Editing a nanobody against ScmC

A tyrosine sits among leucines and charged side chains on a helical face of the target, the SynChlorMet cassette protein ScmC from Ruminococcus. The binder that faces it is a nanobody of 115 residues.

Target sequence, possibly one domain of the protein: MPKYLIADFIVEIEPKFDYLKKLCEPFLYEGERSADFSAIPSASYLNSLLSRMVEGSTIDEAEEFATASIFNRKIIHRGAMLVHSSALVFDGKAYLFSADSGVGKSTHTKMWLKRFGSKAHILNDDKPVVKIKNGVPLCCGTPFDGGSGIADNETVPIGAIIFIERSDDNFVTVPDTKEIVQRLYKSTVKFVNKSDGMSLLSNLDNLIRHTKFYVLHCNTDDSAVDVAYNNIIKNCK

Starting nanobody: QLQLVESGGGLVQAGGSMRLSCAASRNVMFGEMGWHRQAPGKQRELVAKILLRNPEYADSVKGRFTISRDNTKNTVYLQMNSLKVEDTAVYYCAAEDIFSDKTYWGQGTQVTVSS

Folding the sequences together gives this model.
């Protein structure tokens, strides 16, 4: 059974299709530690999931989503969670840009690469891990890159988590606790049982206590990056 | 449908303590729960509320009242210490699912503080 090192977890994953096999290769673990858990979806679950996905979805995509879902369900009991976001690294800190589907998290982080060149890179463009270690919020790369090809087995302290909203004007607001809970819950894989819910609640509380949060209201003009830099990044140095 | 049942009210001497409890009929662990009160002839006012483990208090009760919740029991508590006559009111439990605009209310429990 192949083992993978993901966010300091040793995970058994058995990719059946080429897409997930390729995504997992940079995370292959050949050391002595036993697996902490397995993230292996059943064939019947994959077929059921595929039937509920957007028309034109592939079994490869279903395997990535299902594997990420099982992985997330396991890590929430271990003080971590996936956050659907594009994780930008700038000046030694990660800035996670999260948005509803179709709002443009990857568009915004690509503008950072254009604006700042080698000073910025993308750690993970779909489902990075967030966790708290010794009171420090950390962002970890995962195989779950949403097809971007941008994923690295790297861990970086979080500067902030930024929720993106479309707007004609570029400006920043600070969300209250209720808004943060709503947006983070939407940005992670859904859970149905009480035990998972209790663990997720604990993770959200810890993350909110140790992490800065912003809402970036923006358009696609290049000036949106300057607004984010001046109102968010400078405050996290 | 969410039902809230308060308990623990009654008569207490000024300077005394009392604990209110409110049991919810279903799980609201991601929702906000709280306590409001209404004194005779006054409008209902927020006393305390809690979301996750982050409590907020009205200024008039800070340092004297403590809100807590036990999500395994679907219950929120209000520990009231150093009670004053002006704390005399009907105390209402409230809960909100943070994904809806609807606030659910209990029937209220009378707290009477005697001098």
């Amino acid at each position: 059974m192949p083992k993978y090192l993901i966010a300091d977890f040793i995970v058994e994953i058995e990719p059946k299709f080429d897409y997930l096999k390729k995504l997992c290769e940079p995370f292959l673990y050949e050391g002595e530690r036993s697996a902490d858990f397995s993230a292996i979806p059943s064939a019947s679950y994959l077929n059921s999931l595929l039937s509920r996905m957007v028309e034109g979805s592939t079994i490869d995509e279903a395997e990535e989503f299902a594997t990420a879902s099982i992985f997330n369900r396991k890590i929430i009991h271990r003080g971590a969670m996936l956050v659907h976001s594009s994780a930008l690294v700038f000046d030694g800190k990660a800035y996670l840009f999260s948005a509803d589907s179709g709002v443009g998290k990857s568009t915004h982080t690509k503008m950072w690469l254009k604006r700042f060149g080698s000073k910025a890179h993308i750690l993970n463009d779909d489902k990075p891990v967030v966790k708290i270690k010794n009171g420090v919020p950390l962002c970890c790369g995962t195989p779950f890159d949403g097809g971007s090809g941008i994923a690295d087995n790297e861990t970086v302290p979080i500067g902030a988590i930024i929720f993106i909203e479309r707007s004609d004007d570029n400006f920043v607001t600070v969300p209250d606790t209720k808004e943060i809970v709503q947006r983070l819950y939407k940005s992670t894989v859904k859970f149905v049982n009480k035990s998972d819910g209790m663990s997720l609640l604990s993770n959200l509380d810890n993350l909110i206590r140790h992490t800065k949060f912003y809402v970036l209201h923006c358009n696609t003009d290049d000036s949106a990056v300057d607004v984010a830099y001046n109102n968010i990044i400078k405050n996290c140095k | 449908q969410l039902q809230l049942v308060e308990s623990g009210g009654g008569l207490v001497q000024a300077g005394g303590s009392m604990r209110l409890s409110c049991a919810a009929s279903r799980n609201v662990m991601f929702g906000e729960m709280g306590w409001h009160r209404q004194a005779p002839g006054k409008q209902r006012e927020l006393v305390a509320k809690i979301l996750l483990r982050n409590p907020e208090y009205a200024d008039s009760v800070k340092g004297r009242f403590t809100i807590s919740r036990d999500n395994t029991k679907n219950t929120v508590y209000l520990q009231m210490n150093s009670l004053k006559v002006e704390d005399t009111a009907v105390y209402y439990c409230a809960a909100e699912d943070i994904f809806s605009d609807k606030t659910y209310w209990g029937q209220g429990t009378q707290v009477t503080v005697s001098s």

Every structure and every effect on binding here is a computed prediction, presumably a fair guess but never a measurement. Residues are numbered sequentially along each chain, not by an antibody scheme. Each step edits the working design, the best nanobody so far.

1. What happens if Phe30 in the binder's CDR1 loop changes to Tyr? Predicted binding is reduced. The phenylalanine lies against the target's Tyr185, Gly197, Leu200, Leu201 and Leu204, whereas with tyrosine the nanobody cannot be placed reliably. The added hydroxyl is probably unwelcome in such oily surroundings, and Phe30 stays.

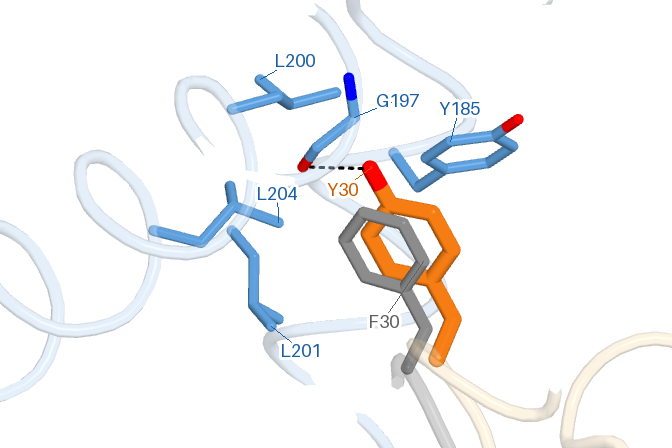
Phe30 to Tyr, with the old side chain gray, the new one orange, and target Tyr185, Gly197, Leu200, Leu201 and Leu204 blue. Throughout, dashed lines are the polar contacts of just the one model drawn; the text follows the consensus of the predictions, so the two can differ.

2. What about Leu51 to Asp, in CDR2? This edit underperforms in silico and is dropped. Leucine rests on the target's Thr177 and Lys178, while the aspartate variant has no dependable binding position. An acid might pair with a lysine's tip, but this spot seems to need nonpolar contact, perhaps with the lysine's carbon chain.

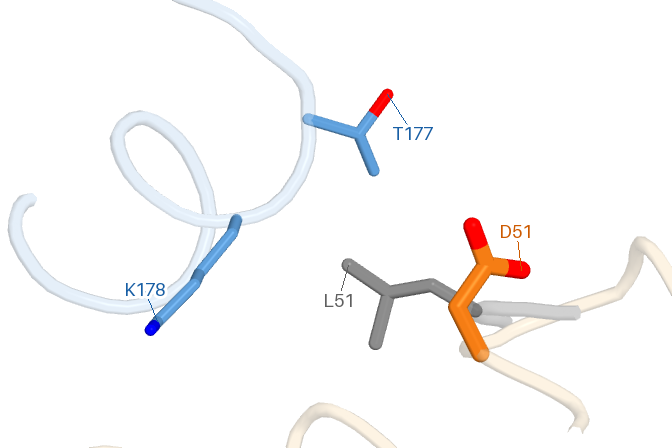
Leu51 to Asp, beside target Thr177 and Lys178.

3. How does Glu32 to Tyr, in CDR1, fare? It is predicted to strengthen binding and enters the working design. Glutamate has no lasting contact, but tyrosine lies against the target's Lys178, plausibly offering its ring to the long side chain. Elsewhere, binder Asn54 gains a hydrogen bond to target Thr177, while Phe30 loses target Gly197, Leu200 and Leu204.

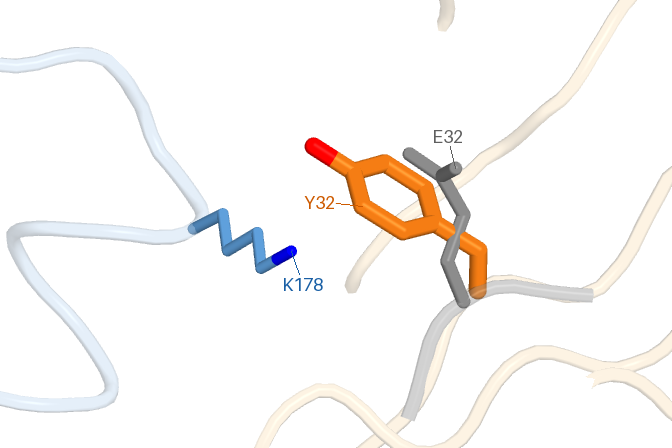
Glu32 to Tyr, beside target Lys178.

4. What comes of Asn54 to Phe, in CDR2? It comes out behind in the prediction and is set aside. Asparagine touches the target's Thr177 and hydrogen-bonds to it. Phenylalanine keeps the touch and reaches target Ile208 and Arg209, but in this design the added surface apparently does not repay the lost bond.

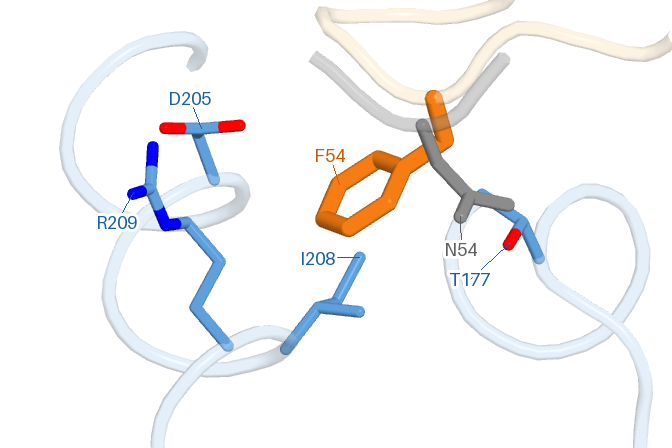
Asn54 to Phe, with target Thr177, Asp205, Ile208 and Arg209.

5. What does Ile98 to Val do in CDR3? It is predicted to weaken binding, so isoleucine remains. Valine keeps the contacts with target Lys178 and Gln182, including the backbone hydrogen bond to the latter, but no longer reaches Val181. That missing carbon likely matters, even though binder Phe30 and the framework's Asn71 pick up contacts with target leucines.

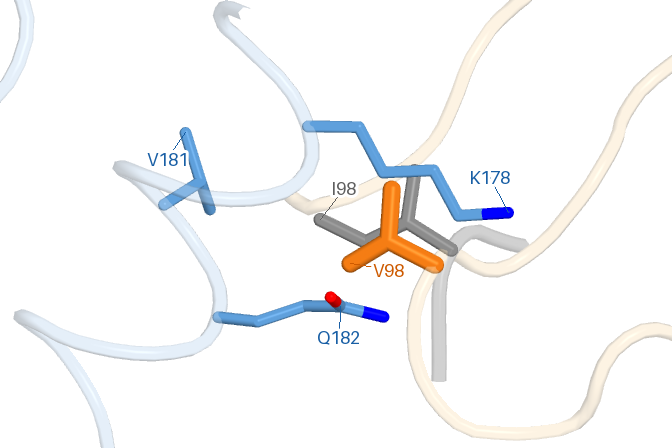
Ile98 to Val, with target Lys178, Val181 and Gln182.

6. And Glu96 to Gln, also in CDR3? Predicted binding is essentially unchanged, and the working design keeps glutamate. Its salt bridge with the target's Lys178 disappears, and glutamine finds no stable partner. The bridge may be worth little overall, as is common when water competes for both charges.

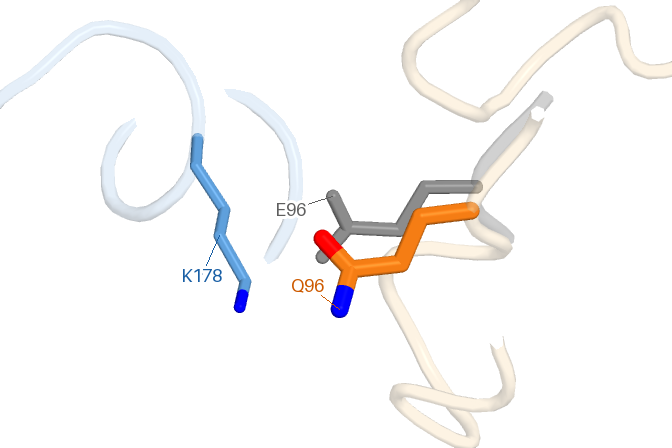
Glu96 to Gln, beside target Lys178.

7. Where does Phe99 to Thr, in the same loop, leave us? About level in the prediction, so the edit is not kept. The ring leans on the target's Gln182 and Tyr185, and threonine holds neither. Binder Ile98 also loses its hydrogen bond, among other losses, but Phe30 regains target Gly197, Leu200 and Leu204, which may compensate.

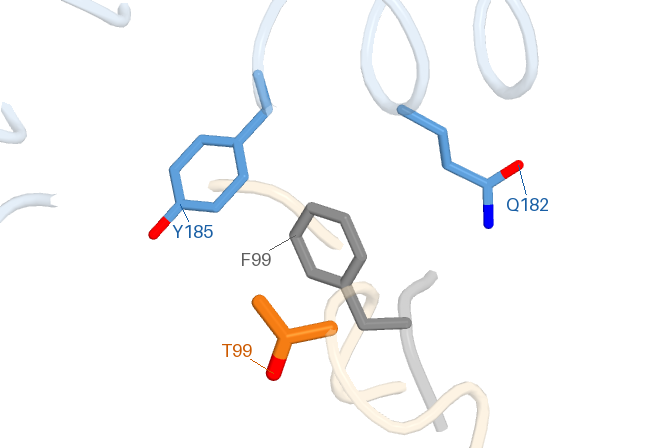
Phe99 to Thr, with target Gln182 and Tyr185.

8. What follows from Arg53 to Ser, in CDR2? The variant outperforms in silico and becomes the working design. Arginine forms a salt bridge with the target's Asp205 but also presses against its positively charged Arg209. Serine hydrogen-bonds to Asp205 through both backbone and side chain, presumably holding the acid without the repulsion.

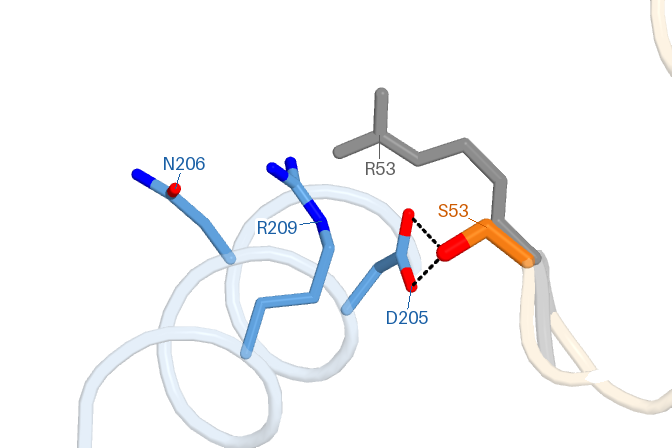
Arg53 to Ser, with target Asp205, Asn206 and Arg209.

9. How does the interface take Phe30 to Ile? Predicted binding is sharply reduced, and the edit is discarded. Phenylalanine contacts the target's Tyr185 and Leu201, while isoleucine only grazes Leu201. The nanobody shifts, rearranging contacts in CDR1 and CDR2. Being hydrophobic seems insufficient here without the ring's reach and flat shape.

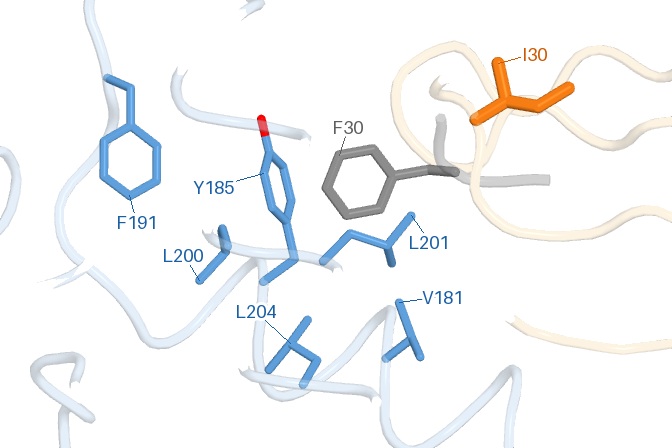
Phe30 to Ile, with target Val181, Tyr185, Phe191, Leu200, Leu201 and Leu204.

10. What if Ser53 changes to Trp? The design comes out far behind in the prediction, so serine stays. In place of serine's hydrogen bonds to target Asp205, there is no trustworthy arrangement of the complex at all. The bulky ring system may simply not fit.

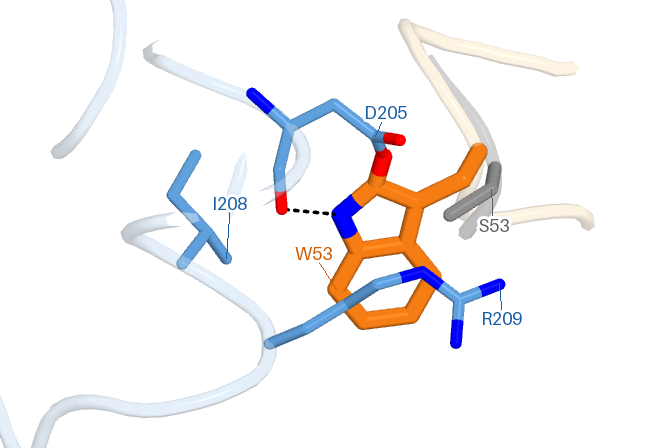
Ser53 to Trp, with target Asp205, Ile208 and Arg209.

11. What is the effect of Met29 to Phe, in CDR1? Predicted binding stays about the same, and methionine is retained. It covers the target's Gly197, Met198 and Leu201. Phenylalanine adds target Phe191 and Lys194, and binder Phe30 gains target Leu200 and Leu204, yet the wider contact brings no evident benefit.

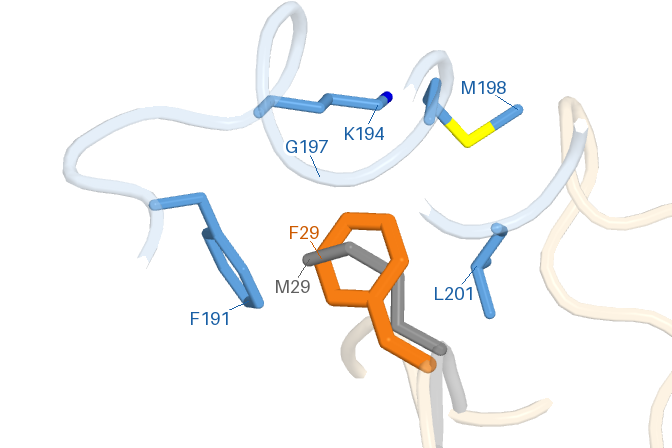
Met29 to Phe, with target Phe191, Lys194, Gly197, Met198 and Leu201.

12. And Met29 to Asn? It underperforms in silico and is left behind. The short, polar side chain makes no consistent contact where methionine touches target Gly197, Met198 and Leu201. Together with the previous step, this suggests that the position needs a sizeable nonpolar group.

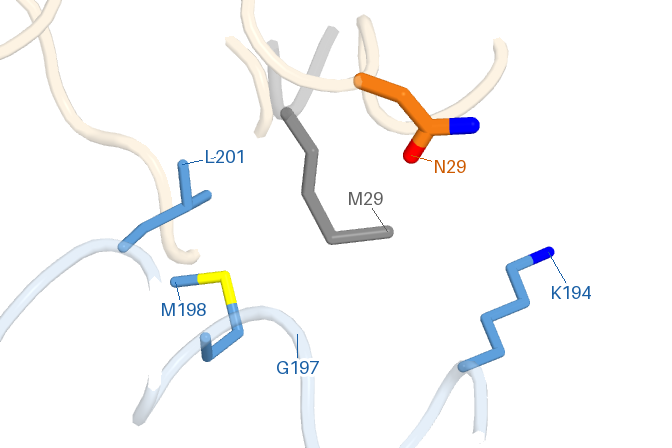
Met29 to Asn, with target Lys194, Gly197, Met198 and Leu201.

13. What does Asn54 to Phe do in the present working design? Predicted binding is improved, and the edit is carried forward. The hydrogen bond to target Thr177 is again lost, but the ring now touches Asp205 as well as Thr177, Ile208 and Arg209. The only sequence difference from step 4 is serine for arginine at binder position 53, so the smaller neighbour probably lets the ring settle.

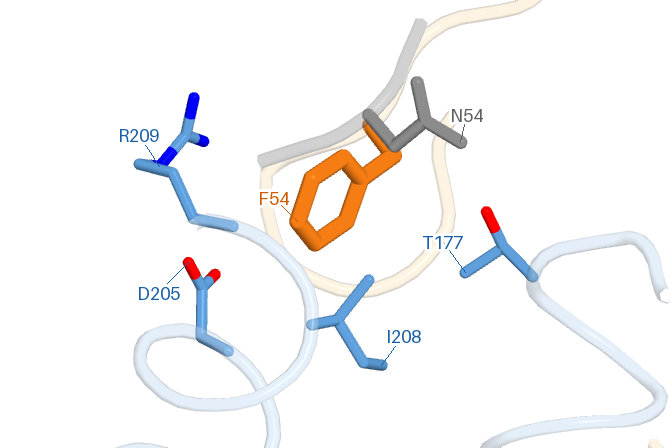
Asn54 to Phe, with target Thr177, Asp205, Ile208 and Arg209.

14. How does Met29 to Phe fare with Phe54 in place? It roughly ties in silico, and methionine stays. Methionine by now reaches target Lys194, so the ring adds only Phe191. Binder Phe30 and Asn71 gain contacts too, but again more contact does not mean better predicted binding.

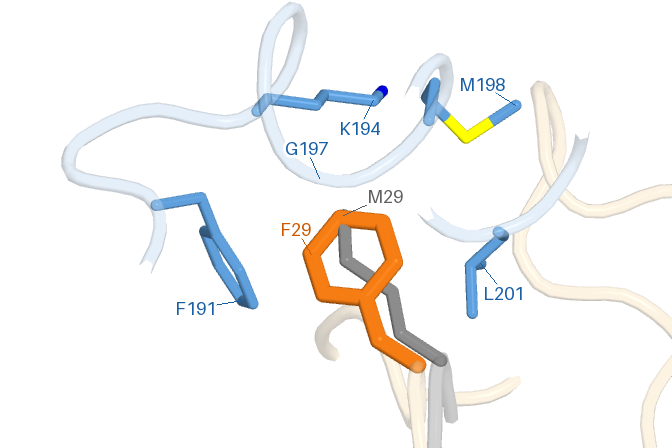
Met29 to Phe, with target Phe191, Lys194, Gly197, Met198 and Leu201.

15. What about Ser53 to Lys? It is predicted to weaken binding greatly and is not adopted. Serine now hydrogen-bonds to both Asp205 and Arg209 of the target, whereas lysine leaves the nanobody's placement uncertain. A long, positive side chain plausibly brings back the repulsion from Arg209 and crowds binder Phe54.

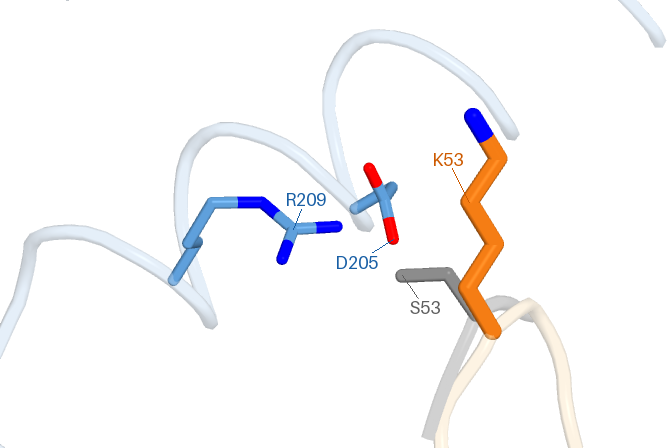
Ser53 to Lys, with target Asp205 and Arg209.

16. What happens with Phe30 to Glu? It comes out behind in the prediction, and phenylalanine remains. Of the ring's contacts with target Val181, Tyr185 and Leu201, glutamate keeps only Leu201. Binder Leu51 gains target Val181, while Met29 loses target Gly197. A charge probably suits this nonpolar patch poorly.

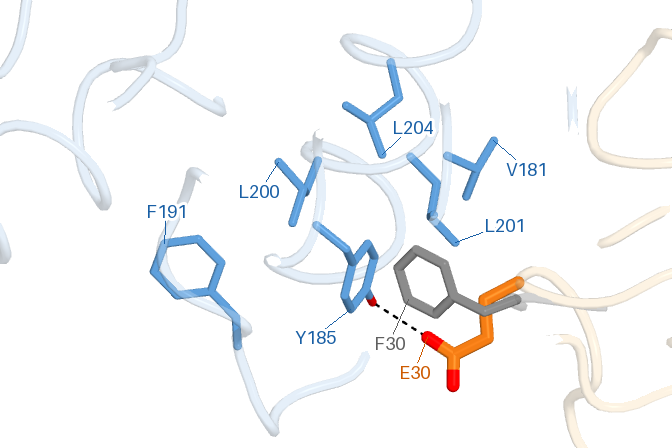
Phe30 to Glu, with target Val181, Tyr185, Phe191, Leu200, Leu201 and Leu204.

The best design overall is the one from step 13, carrying Glu32 to Tyr, Arg53 to Ser and Asn54 to Phe. It comes out far ahead of the start in the prediction, and its interface is modelled with confidence.

Final nanobody: QLQLVESGGGLVQAGGSMRLSCAASRNVMFGYMGWHRQAPGKQRELVAKILLSFPEYADSVKGRFTISRDNTKNTVYLQMNSLKVEDTAVYYCAAEDIFSDKTYWGQGTQVTVSS

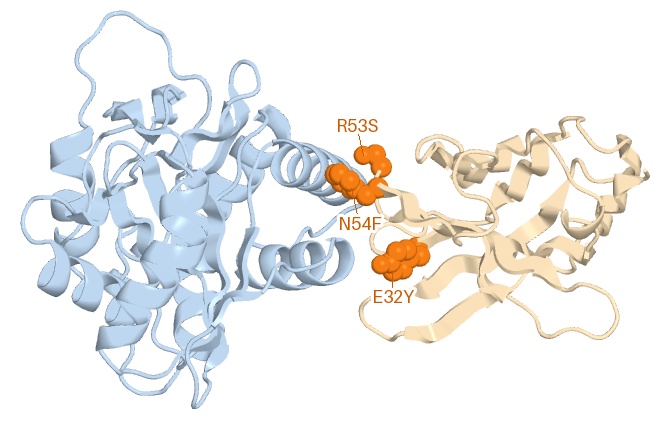
The whole final complex, with the target pale blue, the binder pale orange and the side chains that differ from the start as orange spheres.

So what does this target want from a binder? On the nonpolar patch around its Tyr185, Met198 and Leu201, the predictions favor phenylalanine at binder position 30 and a large hydrophobic residue, methionine or phenylalanine, at 29. Around its Lys178 they favor binder Tyr32, Leu51 and Ile98, the last long enough to reach target Val181. Binder Glu96 and Asp101 form salt bridges with that lysine, though Glu96, like Phe99, can be replaced on its own at little predicted cost.

Beside the target's Asp205 and Arg209, the predictions favor a small hydrogen-bonding serine at binder position 53 and, once that is present, phenylalanine at 54. They disfavor bulk or positive charge at 53, tyrosine, isoleucine or glutamate at 30, a shorter side chain at 98, and short polar or acidic replacements at 29 and 51.